# Fitting an antibody to the helix, strands and loop of a Vibrio DUF3024 protein

A site that mixes oily side chains, acidic groups and exposed backbone poses a chemical problem: a binder has to cover the nonpolar surface while finding partners for the polar atoms it takes out of water. An antibody Fv faced such a site on a DUF3024 domain-containing protein from Vibrio. Every structure and outcome here came from a model's prediction, with no assay behind it.

Target sequence: MISELEWRRITKRAEELCHYRNESVPVAQGKACFDFGETHVVFSKAVFSVDSMHCSHMYDVAKLIFYKDKREWRLFVRRLSTNNEQPEWKPHTSTPRSQDPIQLIELIEKDKEECIWV

Starting antibody: VH: QVQLQQSGPRLVRPSQTLSLTCAISGDSISRGVDAWSWIRQSPSRGLEWLGRTIVFGWGLDDYAVSVKSRITVNPDTSRNQFTLQLNSVTPEDTALYYCARLRFRRNGQNLGFGYWGQGTLVTVSS VL: QSALTQPASVSGSPGQSITISCTGTSSDVRNLNYASWYQQHPDKAPKVLLYEVSKRPSGVSSRFSGSKSGNTASLTISGLQAEDQADYHCSSVASSGELVFGGGTKLTVL

Computed backbone of the complex, before any changes:
Amino acid sequence: MISELEWRRITKRAEELCHYRNESVPVAQGKACFDFGETHVVFSKAVFSVDSMHCSHMYDVAKLIFYKDKREWRLFVRRLSTNNEQPEWKPHTSTPRSQDPIQLIELIEKDKEECIWV
Amino acid sequence: QVQLQQSGPRLVRPSQTLSLTCAISGDSISRGVDAWSWIRQSPSRGLEWLGRTIVFGWGLDDYAVSVKSRITVNPDTSRNQFTLQLNSVTPEDTALYYCARLRFRRNGQNLGFGYWGQGTLVTVSS
Amino acid sequence: QSALTQPASVSGSPGQSITISCTGTSSDVRNLNYASWYQQHPDKAPKVLLYEVSKRPSGVSSRFSGSKSGNTASLTISGLQAEDQADYHCSSVASSGELVFGGGTKLTVL
Repeated sequence: MISELEWRRITKRAEELCHYRNESVPVAQGKACFDFGETHVVFSKAVFSVDSMHCSHMYDVAKLIFYKDKREWRLFVRRLSTNNEQPEWKPHTSTPRSQDPIQLIELIEKDKEECIWV
Repeated sequence: QVQLQQSGPRLVRPSQTLSLTCAISGDSISRGVDAWSWIRQSPSRGLEWLGRTIVFGWGLDDYAVSVKSRITVNPDTSRNQFTLQLNSVTPEDTALYYCARLRFRRNGQNLGFGYWGQGTLVTVSS
Repeated sequence: QSALTQPASVSGSPGQSITISCTGTSSDVRNLNYASWYQQHPDKAPKVLLYEVSKRPSGVSSRFSGSKSGNTASLTISGLQAEDQADYHCSSVASSGELVFGGGTKLTVL
């Protein structure tokens, strides 16, 4: 099980990612947000309508899943469709897993390959 | 189970700042796209939405025109709470103050204010 | 004056049906697709009954139903019971993005 202290570290880092990214990204292009459960964290883009009282849609861009039996986190990326194919979850090509979820969140934030937040 | 617990002073002098706190238990203020809001109620004006914060939504905080020049709603994610600050209060700001959560579904549907704090009656008087 | 107008009071007898109206009076609030309804008993916080005109959250009785026609949203309570005696508030979203509430309706069950 992931401890309460470790969850606070993870959620704090996820909050920092979202705040930093959202500082420079227009509302119309989607604001970063995240959600989590017992063994996962999901990062999404939330697109708000012009009146800003309605989130017109959300779509997930990355997720971290904790595998208890391996005691490791795995990073999945979901690219938006560019040719009418449905987007699907794929392991991150260069770093599909880590013992340190903070490292994976930093990878999501930096997005060196420009494949997560597109 | 989600609960919103309010705290803050019940008597404020005119021209001072009214400050209230809403602490959340059973959920995280940082998750999703929830709008964390303040609503007040008085006999003369009924329910009046004052404003909201959306924690990750930089630039998406919004306030009612009637109080926009005097109000701030701030999240405190480390304490899982958010606050109301209303500056330069007058006796017309006397009301029962509620915090409340507006949740959006992933498809953008507005579910209304499903969770409310217990209310804090604030009197503005000399 | 609120941009949403409700009758100040309405009454009915147990077993009857009653309807409470909520009318958008400004151009900013005439589209009531996001109308919501709240029940408030004395000394209690409001409780959501309906959202998006007619949708009921889990745990809300099917005796509460909603509709709209033009710039008026309506809450209908069928089979009135004594515990339905409360204040009822409508709300919607103005074109500015502000949430607005009606003035409230006191329901008396006779």

Antibody residues carry the prefix H: for the heavy chain or L: for the light chain, and unprefixed residues belong to the target. Numbering runs sequentially along each chain and follows no antibody scheme. Each mutant was made from, and compared with, the best design at that point, called the baseline.

## The target's loop and nearby Phe48

The first mutant combined H:Asp34Asn in CDR-H1 with H:Phe104Tyr in CDR-H3. H:Asp34 had no consistent contact with the target, while H:Phe104 lay against His54 and Cys55 in a target loop. The pair was predicted to strengthen binding and became the baseline.

H:Asn34 also stayed clear of the target. The tyrosine kept the old contacts, reached Phe48 and Met53, and hydrogen-bonded to the Met53 backbone, while H:Arg103 gained a salt bridge with Asp35. A hydroxyl that anchored the ring was a plausible explanation, but the two replacements arrived together and neither could be credited alone.

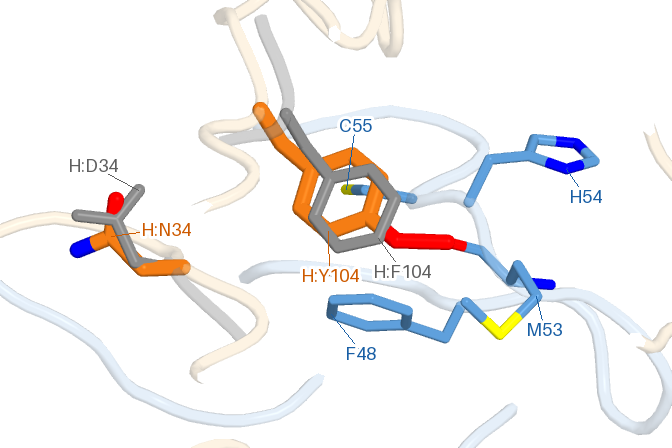
H:Phe104Tyr and H:Asp34Asn, with old side chains in gray, new ones in orange, and target residues Phe48, Met53, His54 and Cys55 in blue. Each close-up shows one of several predicted models, with close polar atoms joined by dashes; the text goes by what most predictions agree on, which may be fewer bonds.

H:Tyr104Ala put a methyl group in place of the side chain that touched Phe48 and the loop from Met53 to Cys55. By the model, this mutant was far less likely to bind, and the tyrosine stayed. The antibody could no longer be placed reliably, suggesting that the ring had helped to seat the whole interface.

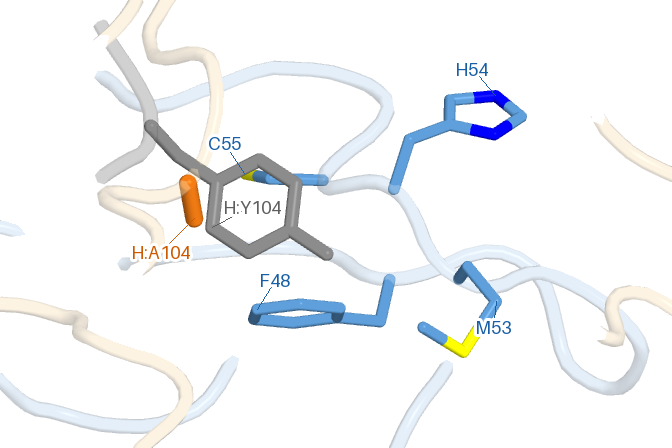
H:Tyr104Ala laid onto the baseline's pose, with target residues Phe48, Met53, His54 and Cys55.

In CDR-H2, H:Ile54Leu moved the branch point of a side chain resting on Phe48. The replacement was predicted to stabilize the complex and was carried forward. Leucine still met Phe48, but nearby H:Trp58 shifted toward Lys31, Ala46 and Phe48, leaving His19 and Glu23 and giving up its backbone hydrogen bond to Lys31. The benefit may therefore have come from how the new shape let its neighbors settle.

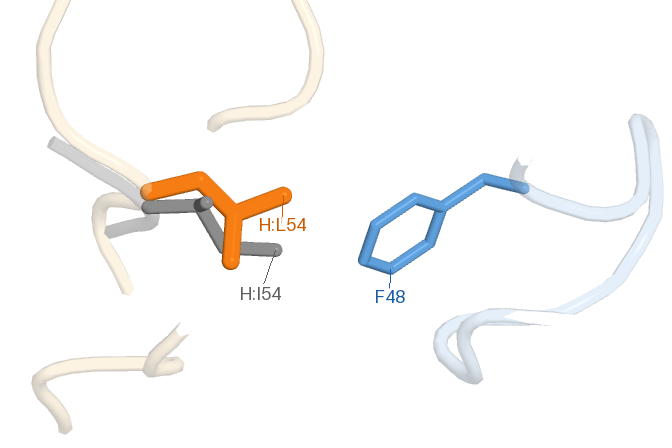
H:Ile54Leu beside target Phe48.

H:Tyr104Thr exchanged the aromatic residue bonded to the Met53 backbone for a short, branched one that also bears a hydroxyl. Binding was predicted to weaken sharply, so the baseline stood. Threonine only grazed Cys55 and Met58, and H:Trp58 came away from Ala46 and Phe48. A hydroxyl apparently had little value here without a ring to provide reach and surface.

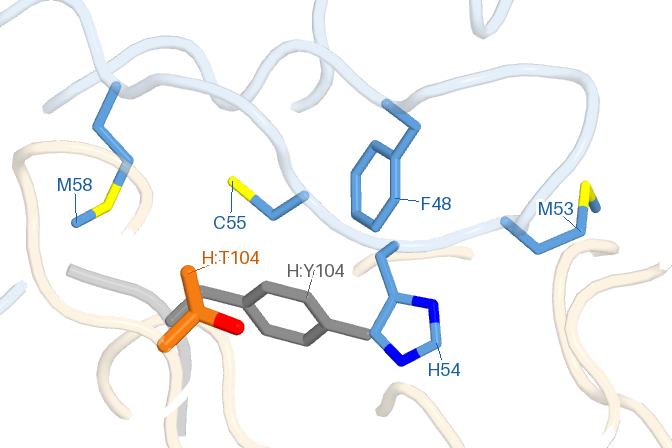
H:Tyr104Thr with target residues Phe48, Met53, His54, Cys55 and Met58.

H:Tyr104Leu offered an aliphatic side chain to the same patch of Phe48 and loop residues. It was predicted to be very harmful and was dropped. The model found no dependable arrangement for the complex. Hydrophobicity alone seemed insufficient, perhaps because leucine lacks the broad, flat face that a ring can present to His54 and Cys55.

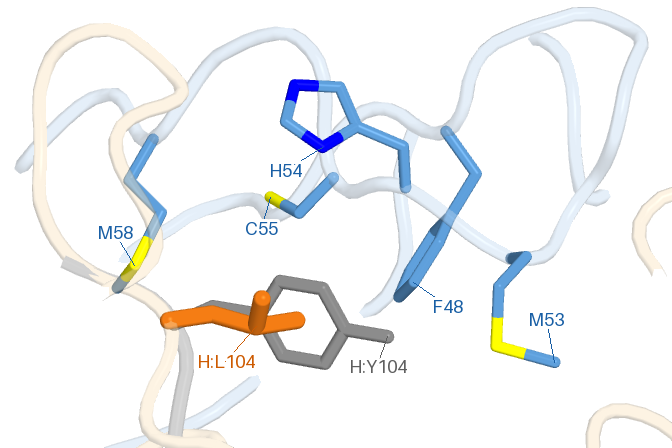
H:Tyr104Leu with target residues Phe48, Met53, His54, Cys55 and Met58.

## Around the acids Glu15, Asp35 and Asp51

H:Ser30Thr added a methyl group to a CDR-H1 residue that hydrogen-bonded to Glu15 and sat against both Glu15 and Phe34. The model judged this mutant less likely to bind, and serine was retained. Threonine preserved those contacts, and hydrogen bonds even appeared from the H:Trp58 backbone to Lys31 and from H:Asp62 to Ser52. The contacts did not explain the result.

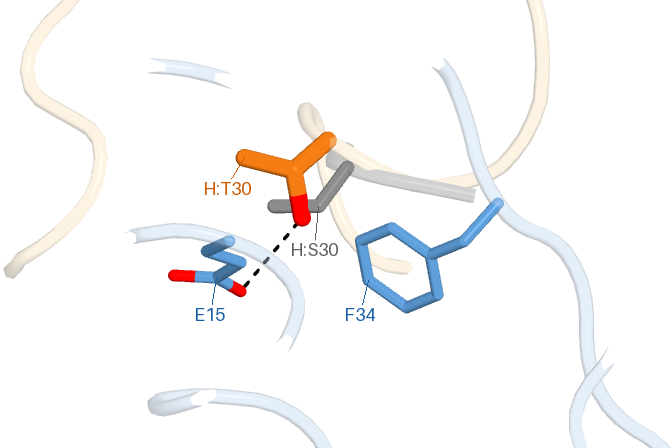
H:Ser30Thr with target Glu15 and Phe34.

Next door, H:Arg31Ile replaced an arginine that lay along Asp35 and Phe36, forming a salt bridge with the former and a hydrogen bond with the backbone of the latter. It was predicted to destabilize the complex and was set aside. Isoleucine touched Phe34, Asp35 and Phe36 but made neither polar interaction. Elsewhere, H:Phe56 lost Phe34 and H:Trp58 lost Ala46. Nonpolar contact was probably a poor substitute for pairing the charge on Asp35.

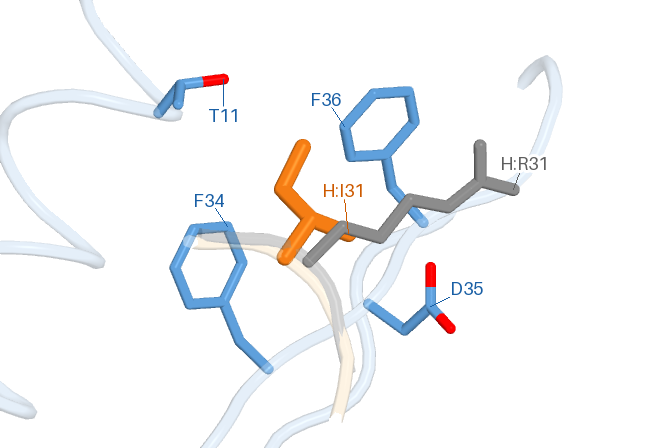
H:Arg31Ile with target residues Thr11, Phe34, Asp35 and Phe36.

H:Gly32Met and H:Arg52Tyr were made together. The glycine's backbone hydrogen-bonded to that of Phe34, whereas the arginine, in CDR-H2, just brushed Met53. The double mutant was predicted to weaken binding greatly and was not kept. With no trustworthy complex to inspect, crowding at the glycine's close approach was only a possibility, and either replacement could have been responsible.

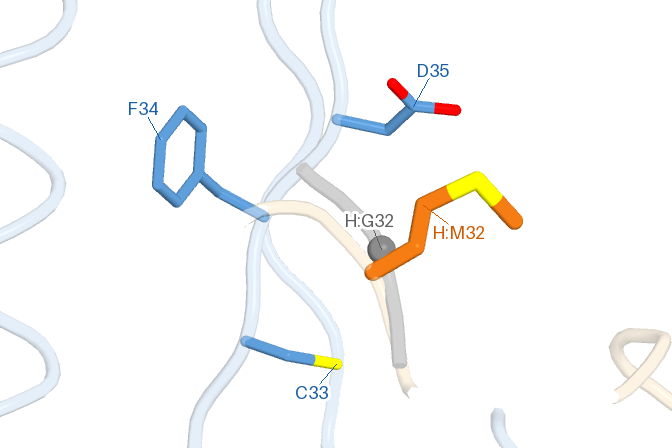
H:Gly32Met with target residues Cys33, Phe34 and Asp35.

In CDR-L1, L:Arg30Gly changed a residue that formed a salt bridge with Asp51. The replacement was predicted to be essentially neutral, and the baseline kept its arginine. Glycine made no lasting target contact, H:Phe56 moved off Phe34, and H:Trp58 moved off Lys31 and Ala46. This salt bridge seemed to contribute little, as can happen when water serves both charges nearly as well as they serve each other.

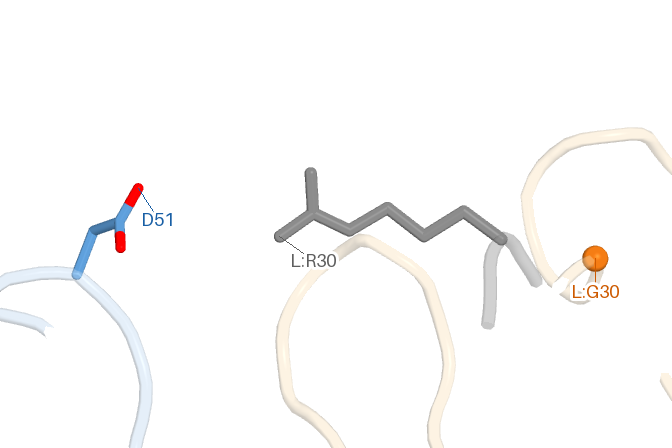
L:Arg30Gly with target Asp51.

## The helix face and the Phe34 strand

Another mutant paired H:Phe56Trp with H:Tyr104Thr. H:Phe56 covered Glu15, Cys18 and His19 on the helix, touched Phe34, and bonded through its backbone to Asn22, while H:Tyr104 contacted Phe48 and the target loop. The combination was predicted to destabilize the complex severely, leaving the baseline unchanged. No reliable binding geometry emerged. Because H:Tyr104Thr had already caused a large predicted loss alone, the result showed only that the tryptophan did not rescue it.

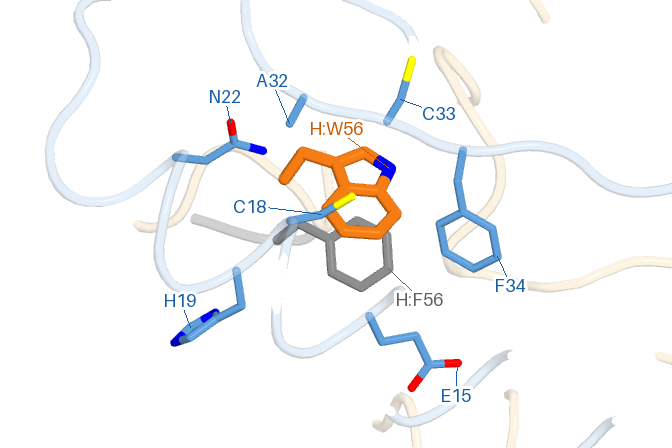
H:Phe56Trp laid onto the baseline's pose, with target residues including Glu15, Cys18, His19, Asn22 and Phe34.

H:Ser30Trp placed an indole where serine had touched Phe34 and hydrogen-bonded to Glu15. The predicted effect was harmful, and the mutant was discarded. Tryptophan spread across Glu15, Cys18, His19, Asn22 and Phe34, but the hydrogen bond disappeared and H:Trp58 lost Ala46 and Phe48. Since threonine had kept that bond and also fallen behind, a preference for small size was the simpler inference from both mutants.

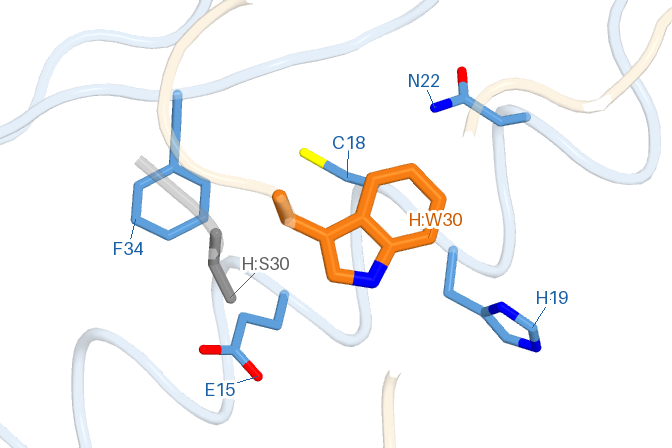
H:Ser30Trp with target residues Glu15, Cys18, His19, Asn22 and Phe34.

H:Gly32Asn introduced a polar side chain at the position that paired, backbone to backbone, with Phe34. Binding was predicted to weaken, so glycine remained. The backbone bond survived, and asparagine added a hydrogen bond and close contact with Asp35, while H:Trp58 lost Ala46. The new bond may not have repaid the cost of fitting in a side chain, or of holding a backbone shape that glycine adopts more easily.

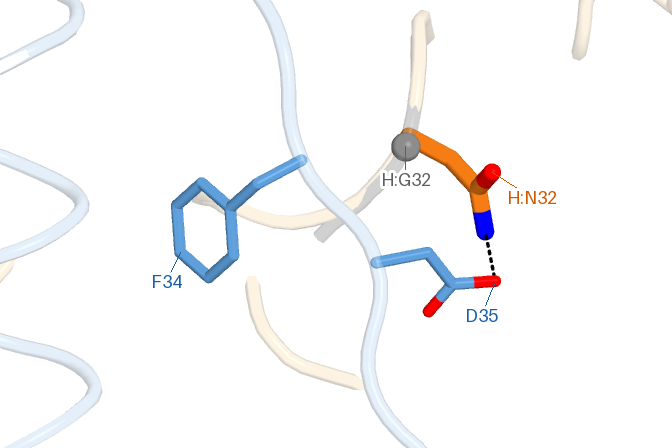
H:Gly32Asn with target Phe34 and Asp35.

H:Gly32Arg gave that same partner of Phe34 a long, positive side chain near acidic Asp35. The model made this mutant much less likely to bind, and it went no further. Its position on the target was uncertain. Any attraction to the acid was presumably outweighed by a lack of room.

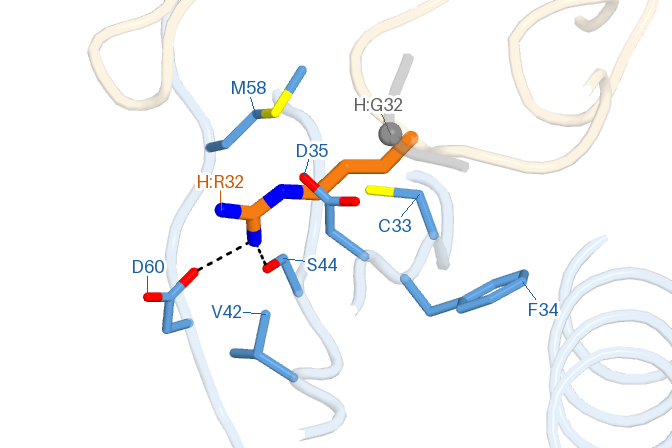
H:Gly32Arg with target residues including Cys33, Phe34, Asp35, Met58 and Asp60.

With H:Gly32Tyr, the residue bonded to the Phe34 backbone became aromatic. A large destabilization was predicted, and the baseline held. Again the model could not settle on a complex. The single replacements of this glycine pointed to a tight space, where asparagine was accommodated at a cost and larger residues disrupted the fit.

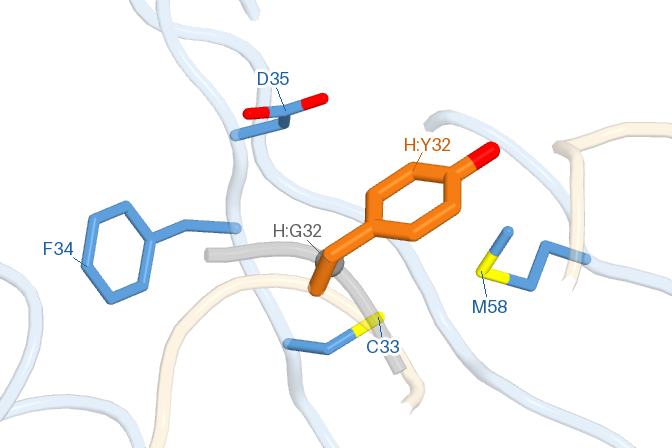
H:Gly32Tyr with target residues Cys33, Phe34, Asp35 and Met58.

## Aromatic positions in CDR-H3 and CDR-H2

H:Tyr104Met substituted a flexible, sulfur-containing chain for the ring against Phe48, Met53, His54 and Cys55. It was predicted to be highly harmful and was not adopted. No convincing bound arrangement was found. As with alanine, threonine and leucine, the likely shortcoming was the absence of a rigid aromatic surface.

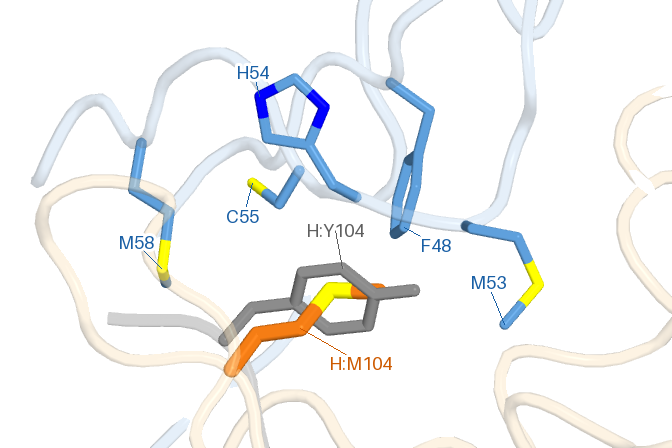
H:Tyr104Met with target residues Phe48, Met53, His54, Cys55 and Met58.

H:Trp58Phe put a smaller ring where tryptophan touched Asn22, Lys31, Ala46 and Phe48. This replacement was predicted to strengthen binding greatly, and the mutant became the baseline. Phenylalanine lay along the helix at His19, Asn22 and Glu23. Its backbone and that of H:Gly57 both hydrogen-bonded to Lys31, although H:Phe56 lost Phe34.

The smaller ring probably let CDR-H2 fit the helix and reach Lys31 more comfortably. Tryptophan had made similar contacts before H:Ile54Leu, however, so facing the helix could not by itself account for the gain.

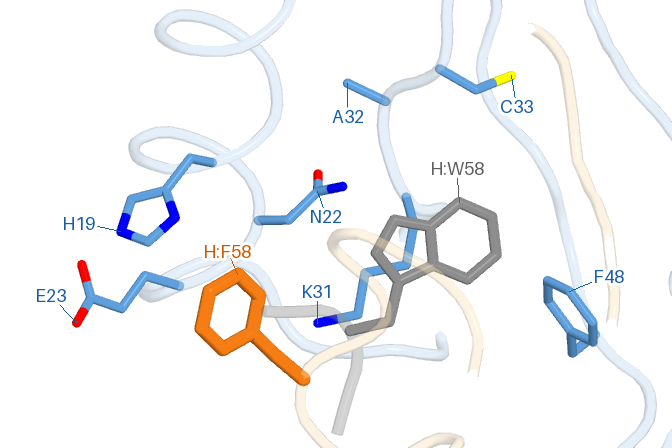
H:Trp58Phe with target residues including His19, Asn22, Glu23, Lys31 and Phe48.

## The whole interface

The best design overall carried H:Asp34Asn, H:Ile54Leu, H:Trp58Phe and H:Phe104Tyr. By the model it was far more likely to bind than the starting antibody, though confidence in its predicted interface was only moderate.

Final antibody: VH: QVQLQQSGPRLVRPSQTLSLTCAISGDSISRGVNAWSWIRQSPSRGLEWLGRTLVFGFGLDDYAVSVKSRITVNPDTSRNQFTLQLNSVTPEDTALYYCARLRYRRNGQNLGFGYWGQGTLVTVSS VL: QSALTQPASVSGSPGQSITISCTGTSSDVRNLNYASWYQQHPDKAPKVLLYEVSKRPSGVSSRFSGSKSGNTASLTISGLQAEDQADYHCSSVASSGELVFGGGTKLTVL

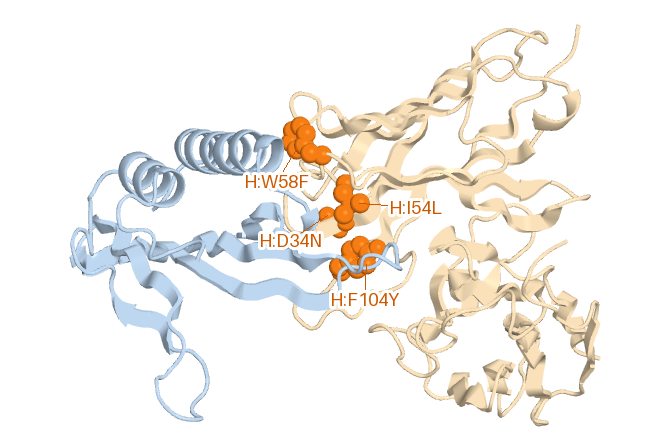
The final complex, with the target in pale blue, the antibody in pale orange, and side chains that differ from the start as orange spheres.

Against the target's loop, the predictions favored an aromatic ring at H:104, where tyrosine covered His54 and Cys55 and bonded to the Met53 backbone. In CDR-H1 they favored a small serine at H:30 beside Glu15, arginine at H:31 to pair with Asp35, and glycine at H:32 for a close approach to the Phe34 backbone. In CDR-H2 they preferred leucine to isoleucine at H:54 over Phe48, and phenylalanine to tryptophan at H:58 along the helix. H:Phe56 on the helix and the salt bridge from H:Arg106 to Asp60 were also part of the final interface, but neither was tested alone. The salt bridge from L:Arg30 appeared dispensable.

The predictions argued against nonaromatic residues at H:104, added bulk at H:30 or H:32, and trading the charge at H:31 for a hydrophobic group. Extra contacts were an unreliable guide at this site, where the favored designs came from conservative changes that kept each position's general character and adjusted its fit.